Fitting an antibody Fv to cytochrome c class I from Saprospiraceae

This site on a class I cytochrome c from Saprospiraceae mixes negatively charged glutamates with greasy leucines and polar amides, mostly on loops. The chemical problem is to cover nonpolar surface without stripping charged groups of water and leaving them unpaired.

Target: MRPIFLLSFLLLGLFACEQPNAYGDGAMLYEKHCANCHGDQGEGLEELIPPLAQADALMQAGTAAACWVRYGLHGPILVNGQEFDNEMPENKALSAVEITNVLNYVRNSWGNKGEFLQLDQVQEQLLNCQK

Starting Fv: VH: QVQLVQSGAEVKKPGSSVKVSCKASGYTFTSYLIHWVRQAPGQGLEWIGYIYLFLDKIEYNQKFKDKATITADESTNTAYMELSSLRSEDTAVYYCARRDDDKAYWGQGTLVTVSS VL: DIQMTQSPSTLSASVGDRVTITCSASSSVSSLHWYQQKPGKAPKLLIYTISSLASGVPARFSGSGSGTEFTLTISSLQPDDFATYYCHQPVYNPHTFGQGTKVEVK

Modelled complex:
Amino acid sequence: MRPIFLLSFLLLGLFACEQPNAYGDGAMLYEKHCANCHGDQGEGLEELIPPLAQADALMQAGTAAACWVRYGLHGPILVNGQEFDNEMPENKALSAVEITNVLNYVRNSWGNKGEFLQLDQVQEQLLNCQK
Amino acid sequence: QVQLVQSGAEVKKPGSSVKVSCKASGYTFTSYLIHWVRQAPGQGLEWIGYIYLFLDKIEYNQKFKDKATITADESTNTAYMELSSLRSEDTAVYYCARRDDDKAYWGQGTLVTVSS
Amino acid sequence: DIQMTQSPSTLSASVGDRVTITCSASSSVSSLHWYQQKPGKAPKLLIYTISSLASGVPARFSGSGSGTEFTLTISSLQPDDFATYYCHQPVYNPHTFGQGTKVEVK
Repeated sequence: MRPIFLLSFLLLGLFACEQPNAYGDGAMLYEKHCANCHGDQGEGLEELIPPLAQADALMQAGTAAACWVRYGLHGPILVNGQEFDNEMPENKALSAVEITNVLNYVRNSWGNKGEFLQLDQVQEQLLNCQK
Repeated sequence: QVQLVQSGAEVKKPGSSVKVSCKASGYTFTSYLIHWVRQAPGQGLEWIGYIYLFLDKIEYNQKFKDKATITADESTNTAYMELSSLRSEDTAVYYCARRDDDKAYWGQGTLVTVSS
Repeated sequence: DIQMTQSPSTLSASVGDRVTITCSASSSVSSLHWYQQKPGKAPKLLIYTISSLASGVPARFSGSGSGTEFTLTISSLQPDDFATYYCHQPVYNPHTFGQGTKVEVK
């Protein structure tokens, strides 16, 4: 492959070096749909909105957190020993793919270290949410 | 930097009303709660309520539900608290406040004096 | 309403003293803040969420407790620490403050 192939490899090399990580779309979705309430660093808001950063409830929930995103969260929840008894509004605008991406972003941001949720698992969870 | 600047002191007669302003700057106004707190002379602190514009949420201490009306104007980044049917026991310094996790931001306070 | 009762109401102390202020809630709260206030000034946040030190607050301040019993400690009182201290429960409506503890020169 002649100079065009070498140029193509250079462009592919640049593309590969700048390849978006698995969380790229999740970060944009978080900023657009979640950050106004949960904060840019997942810090939450006073005693009204729980943190997502290093949040035991988020990390223990696994795919069940998808139900909170789609259908909201009502009634009390304990997050890092603090009780939060406020409503999280539903967000039916996000698709299962988008919910998977944003959950994998928050579960691996701000000190969180969570296993990657699979789309099939999230889709199955969303069919079985207890509203 | 985050600032809350309140309107000046007021002297009012019993039965009248007053509207205290709290102009916010240095942050996205709708994204945080603005609390109102009062302190009568020589006394402790008393929570009145808050407004949270992002969710259109206003909460009141039941004690103040018929006394105080909390509003805000997004176009001027200003929160307001109106006190009605003023009595001498409403004489206090009134504060607006916003909190982050590790910081709190308070207005300078507005003295409302109710005397005949 | 959750009543917050501070003890003592007034405390006379000298520079260098260890100062302890307690706050008792009439029912359990999962979060509590401590504020400092000097005459003519707005309150200043010292401790948030029971035990976390607020930004810019000296390490001689600490908070502890759970349930209904909470403590603010100043390990070695400094001249700047003569003030009134309030505990505050921000969890249940109405949010309530303790009546205050005035720390004054002995």

All structures and binding outcomes here are computed predictions, not measurements. H: and L: mark the binder's heavy and light chains, and unprefixed residues belong to the target. Numbering is sequential along each chain and follows no antibody scheme. Each trial edits the parent, the best design so far.

Trial 1. Would the H:p.Arg99Ser, L:p.Tyr92Arg variant be predicted to bind less well than the parent? Result: Yes, far less well. In the parent, H:Arg99 of CDR-H3 rests against Glu46 and forms a salt bridge with Glu47, while L:Tyr92 of CDR-L3 hydrogen-bonds to Glu83. The variant cannot be placed reliably. Removing a positive charge beside the glutamates is a plausible cause, but neither edit is tested alone.

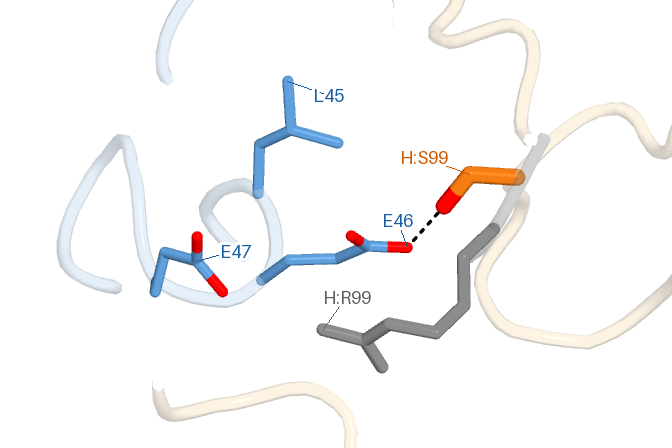
H:p.Arg99Ser beside Leu45, Glu46 and Glu47, with the old side chain gray, the new one orange and target residues blue. Throughout, dashed lines are the polar contacts of just the one model drawn; a bond that most other predictions lack is treated as absent in the text.

Trial 2. Does L:p.Ser30Gly leave predicted binding intact? Result: Yes, essentially untouched, and the parent stays. The CDR-L1 serine lies against Gln82 and hydrogen-bonds to the Glu83 backbone. Glycine only grazes Gln82, so those contacts appear dispensable.

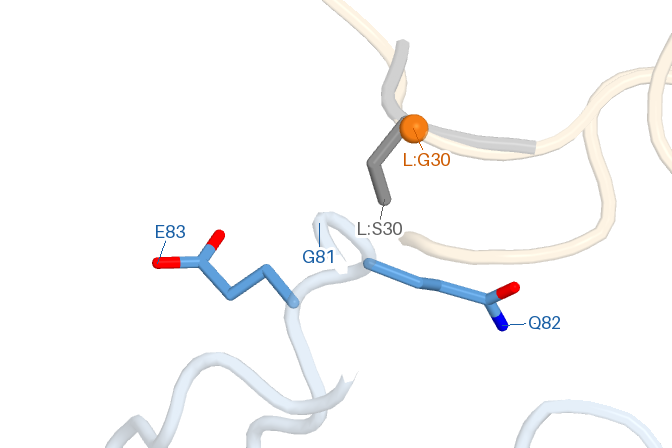
L:p.Ser30Gly beside Gly81, Gln82 and Glu83.

Trial 3. Does H:p.Tyr52Leu strengthen modelled binding? Result: No, it stays about the same, and the edit is dropped. The CDR-H2 tyrosine covers Leu45, Leu48 and Ile49, whereas the smaller leucine reaches only Leu45. Elsewhere, H:Lys57 settles against Leu48 and L:Ser31 loses its hydrogen bond to Glu47. Partial nonpolar cover may be enough here.

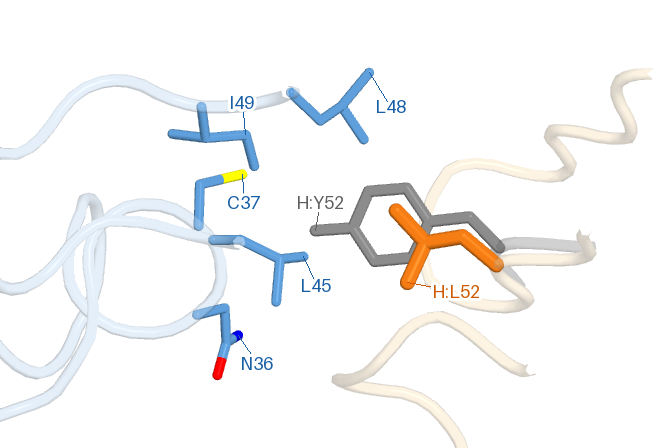
H:p.Tyr52Leu with Asn36, Cys37, Leu45, Leu48 and Ile49.

Trial 4. Does predicted binding survive H:p.Leu33Asp with L:p.Tyr92His intact? Result: No, it weakens greatly. The parent's H:Leu33, in CDR-H1, nestles among Leu45, Glu46 and Leu48, and its L:Tyr92 bonds to Glu83. No trustworthy arrangement emerges for the variant. Aspartate probably suits neither the leucines nor the like-charged glutamate, although the histidine may also contribute.

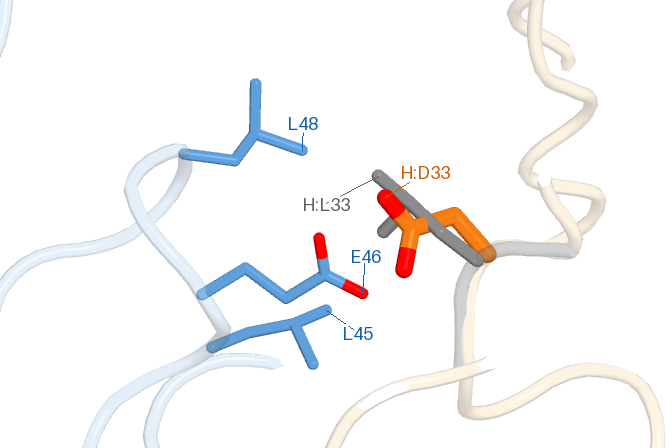
H:p.Leu33Asp, overlaid on the parent's pose, near Leu45, Glu46 and Leu48.

Trial 5. How would you describe the impact of L:p.Ser31Asn on predicted binding? Result: Positive, most likely, and the variant becomes the parent. Both side chains at this CDR-L1 position hydrogen-bond to Glu47 and lean on Gln82. H:Lys57 gains contact with Leu48, but that also happens in trial 3 without net benefit. The contacts do not clearly explain the gain.

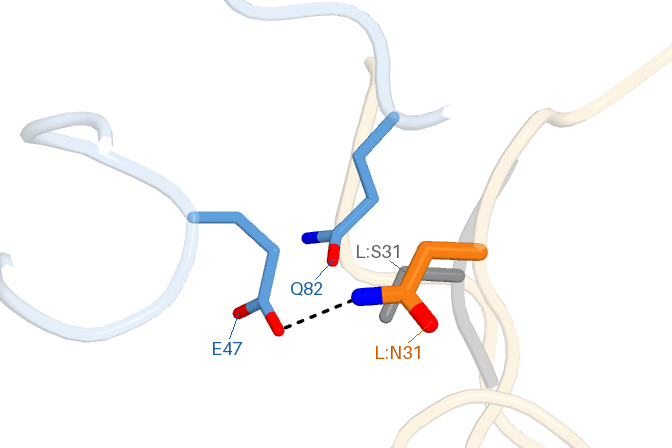
L:p.Ser31Asn beside Glu47 and Gln82.

Trial 6. Say we engineer H:p.Leu33Asp and L:p.His33Gly into the binder. Gain, loss, or no real change in computed binding? Result: A large loss. The edits put a charge against Leu45, Glu46 and Leu48 and remove the CDR-L1 histidine that hydrogen-bonds to Glu47. Either could be responsible, and the variant has no dependable pose to inspect.

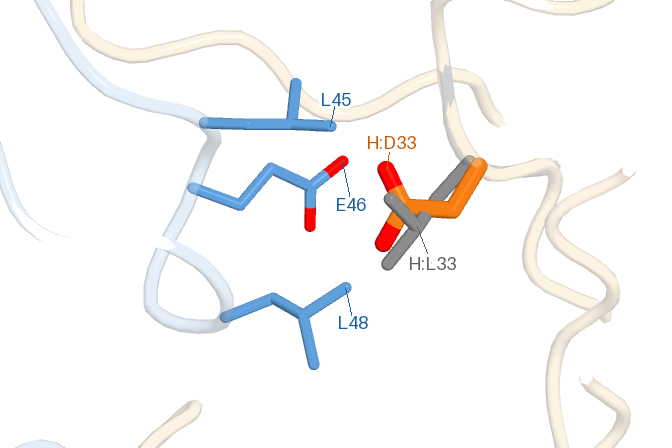
H:p.Leu33Asp, superposed on the parent's pose, with Leu45, Glu46 and Leu48.

Trial 7. Would the L:p.Asn31Lys variant be expected to bind less well than the parent? Result: Yes, less well. Lysine keeps the Gln82 contact but loses the hydrogen bond to Glu47 and forms no salt bridge in its place. Also lost are the bonds from L:His33 to Glu47 and from L:Ser30 to the Glu83 backbone, and H:Leu33's contact with Leu48. The long side chain seems to disturb a polar network despite its complementary charge.

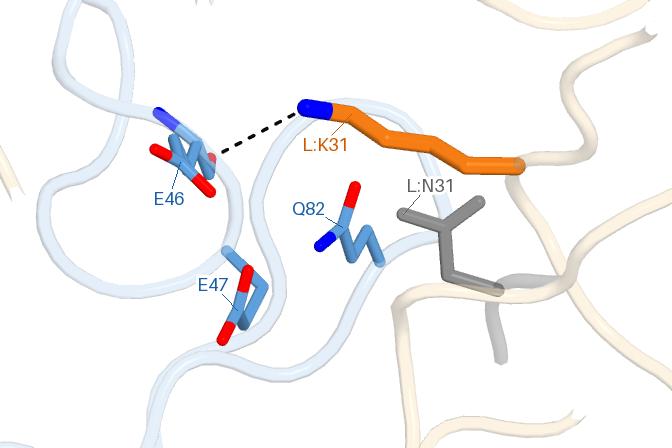
L:p.Asn31Lys near Glu46, Glu47 and Gln82.

Trial 8. Does L:p.His33Asn leave modelled binding intact? Result: No, it impairs binding severely. Histidine hydrogen-bonds to Glu47, and with asparagine the binder finds no convincing placement. Asparagine can also donate hydrogen bonds, so the ring's reach or shape probably matters. Losing histidine might likewise be enough to explain trial 6.

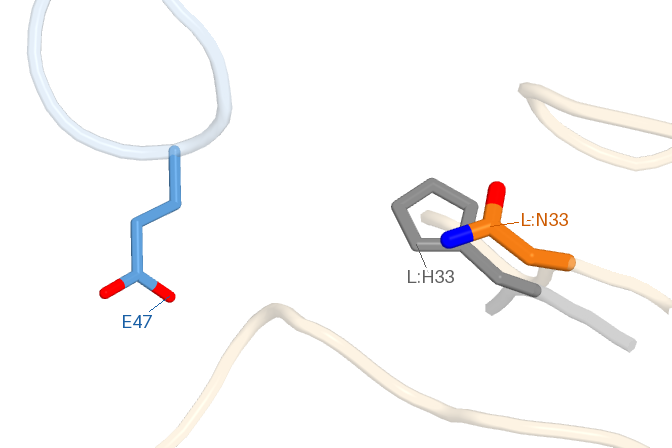
L:p.His33Asn beside Glu47.

Trial 9. Does H:p.Asp101Tyr strengthen predicted binding? Result: No, it stays about the same, and the parent stands. The CDR-H3 aspartate hardly reaches Glu43. Tyrosine rests against it, while H:Leu33 loses touch with Leu48. An added contact need not bring a net gain.

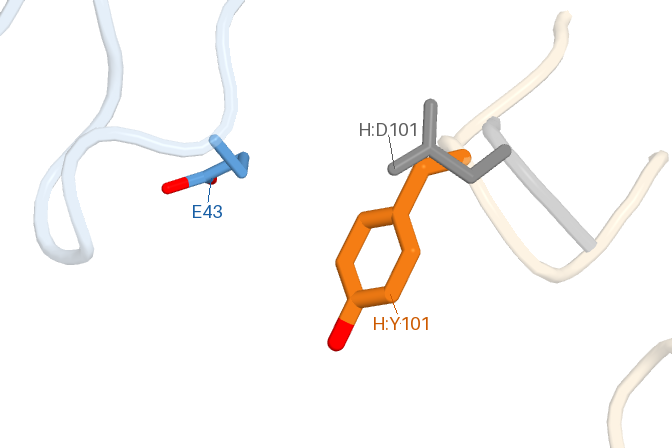
H:p.Asp101Tyr beside Glu43.

Trial 10. Does computed binding survive H:p.Tyr32Leu with H:p.Tyr52Asn intact? Result: No, it weakens. In the parent, H:Tyr32 of CDR-H1 lies on Leu45, and H:Tyr52 spans Leu45, Leu48 and Ile49. The variant sits differently, with both new residues meeting Asn36 in a target helix. Leucine touches it and bonds to it through the binder's backbone, while asparagine bonds to the Asn36 backbone. These bonds apparently fail to repay the lost nonpolar cover, though neither edit is isolated.

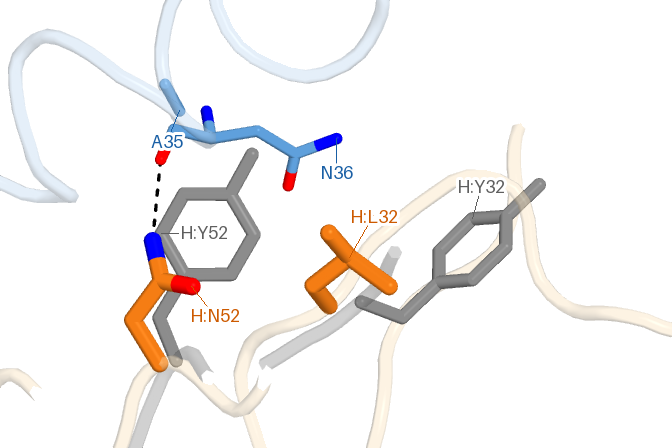
H:p.Tyr52Asn and H:p.Tyr32Leu near Ala35 and Asn36, with the parent laid onto the variant's pose.

Trial 11. How would you describe the impact of L:p.Pro90Ala on modelled binding? Result: Positive, most likely, and the edit is carried forward. The CDR-L3 proline presses on Glu47, whereas alanine only brushes it, and H:Arg99 gains a salt bridge with Glu46. A smaller, less constrained residue may let the charged groups pair more fully.

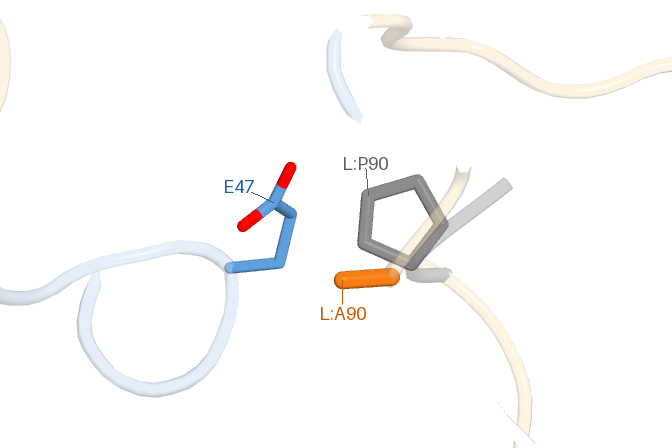
L:p.Pro90Ala beside Glu47.

Trial 12. Say we engineer L:p.Val91Ser into the binder. Gain, loss, or no real change in predicted binding? Result: A large loss. This CDR-L3 valine makes only glancing contact with Glu47 and Glu83, yet the serine variant cannot be positioned with confidence. Target contacts do not explain this. Valine may instead support the shape of its own loop.

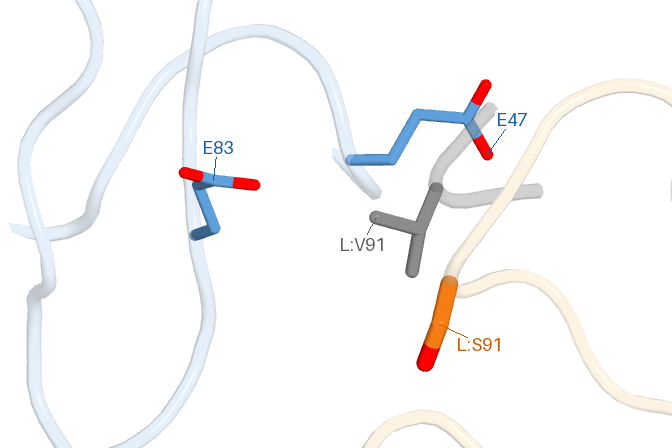
L:p.Val91Ser with Glu47 and Glu83.

Trial 13. Would the H:p.Ser31Asn, L:p.Thr49Asp variant be predicted to bind less well than the parent? Result: No, it is predicted to bind better, and both edits are kept. In CDR-H1, a serine that skims Leu45 becomes an asparagine that lies against Asn36 and hydrogen-bonds to it. In CDR-L2, a threonine that grazes Gln82 becomes an aspartate near the like-charged Glu47. The amide pairing may outweigh that repulsion, but neither edit can be credited alone.

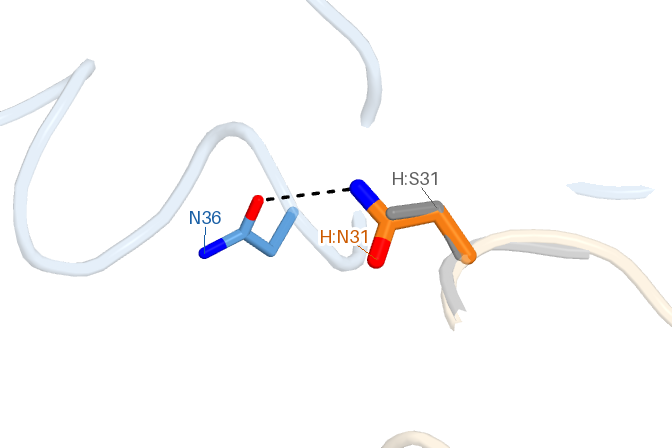
H:p.Ser31Asn beside Asn36.

Trial 14. Does H:p.Ala104Asp with L:p.Tyr92Lys leave computed binding intact? Result: Yes, essentially untouched, and the parent stays. Neither residue at the CDR-H3 position has lasting contact with the target. L:Lys92 replaces tyrosine's hydrogen bond to Glu83 with a salt bridge, apparently an even trade. This tolerance points toward the loss of H:Arg99 as the trouble in trial 1, without proving it.

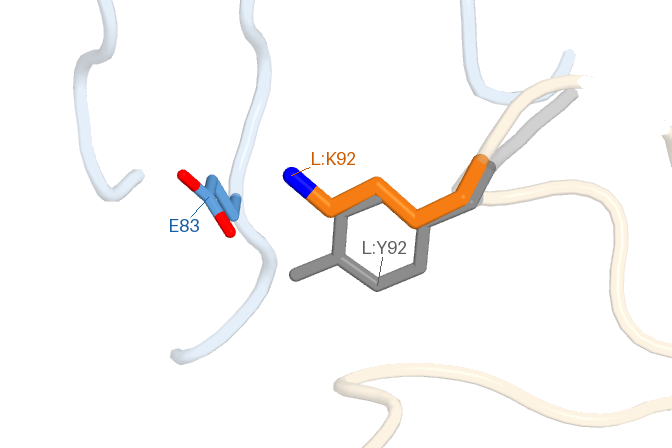
L:p.Tyr92Lys beside Glu83.

The best design overall comes from trial 13 and carries H:p.Ser31Asn, L:p.Ser31Asn, L:p.Thr49Asp and L:p.Pro90Ala. Its predicted binding is far better than that of the starting Fv, with moderate confidence in the modelled interface.

Final Fv: VH: QVQLVQSGAEVKKPGSSVKVSCKASGYTFTNYLIHWVRQAPGQGLEWIGYIYLFLDKIEYNQKFKDKATITADESTNTAYMELSSLRSEDTAVYYCARRDDDKAYWGQGTLVTVSS VL: DIQMTQSPSTLSASVGDRVTITCSASSSVSNLHWYQQKPGKAPKLLIYDISSLASGVPARFSGSGSGTEFTLTISSLQPDDFATYYCHQAVYNPHTFGQGTKVEVK

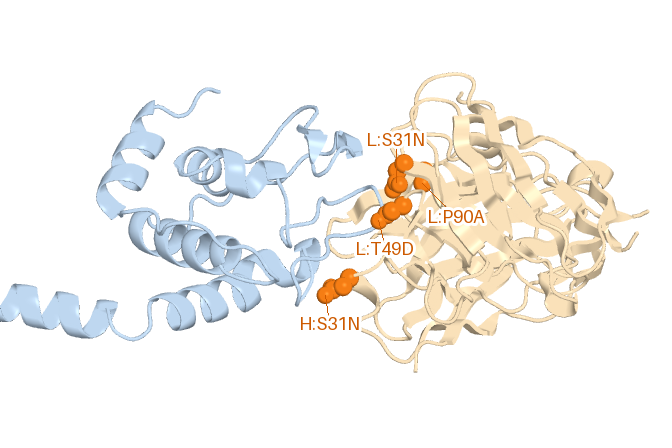
The whole final complex, with the target pale blue, the binder pale orange and side chains that differ from the start as orange spheres.

The predictions favor well-fitted partners for Glu46 and Glu47: positive H:Arg99 bridging both, H:His35 bonding to Glu46, and L:His33 and L:Asn31 bonding to Glu47. Nearby, they prefer small L:Ala90 and nonpolar L:Val91. They also favor nonpolar cover over Leu45, Leu48 and Ile49, supplied by H:Tyr32, H:Leu33, H:Tyr52 and, presumably through its hydrocarbon stem, H:Lys57. The amide of H:Asn31 may help at Asn36, although it is tested only alongside L:Asp49. Glu83 appears to accept either L:Tyr92 or L:Lys92.

They argue against replacing L:His33, making L:Val91 small and polar, or crowding Glu47 with L:Lys31. Less certainly, because the evidence comes from paired edits, they discourage removing H:Arg99, putting an acid in place of H:Leu33, or giving up the rings of H:Tyr32 and H:Tyr52 together.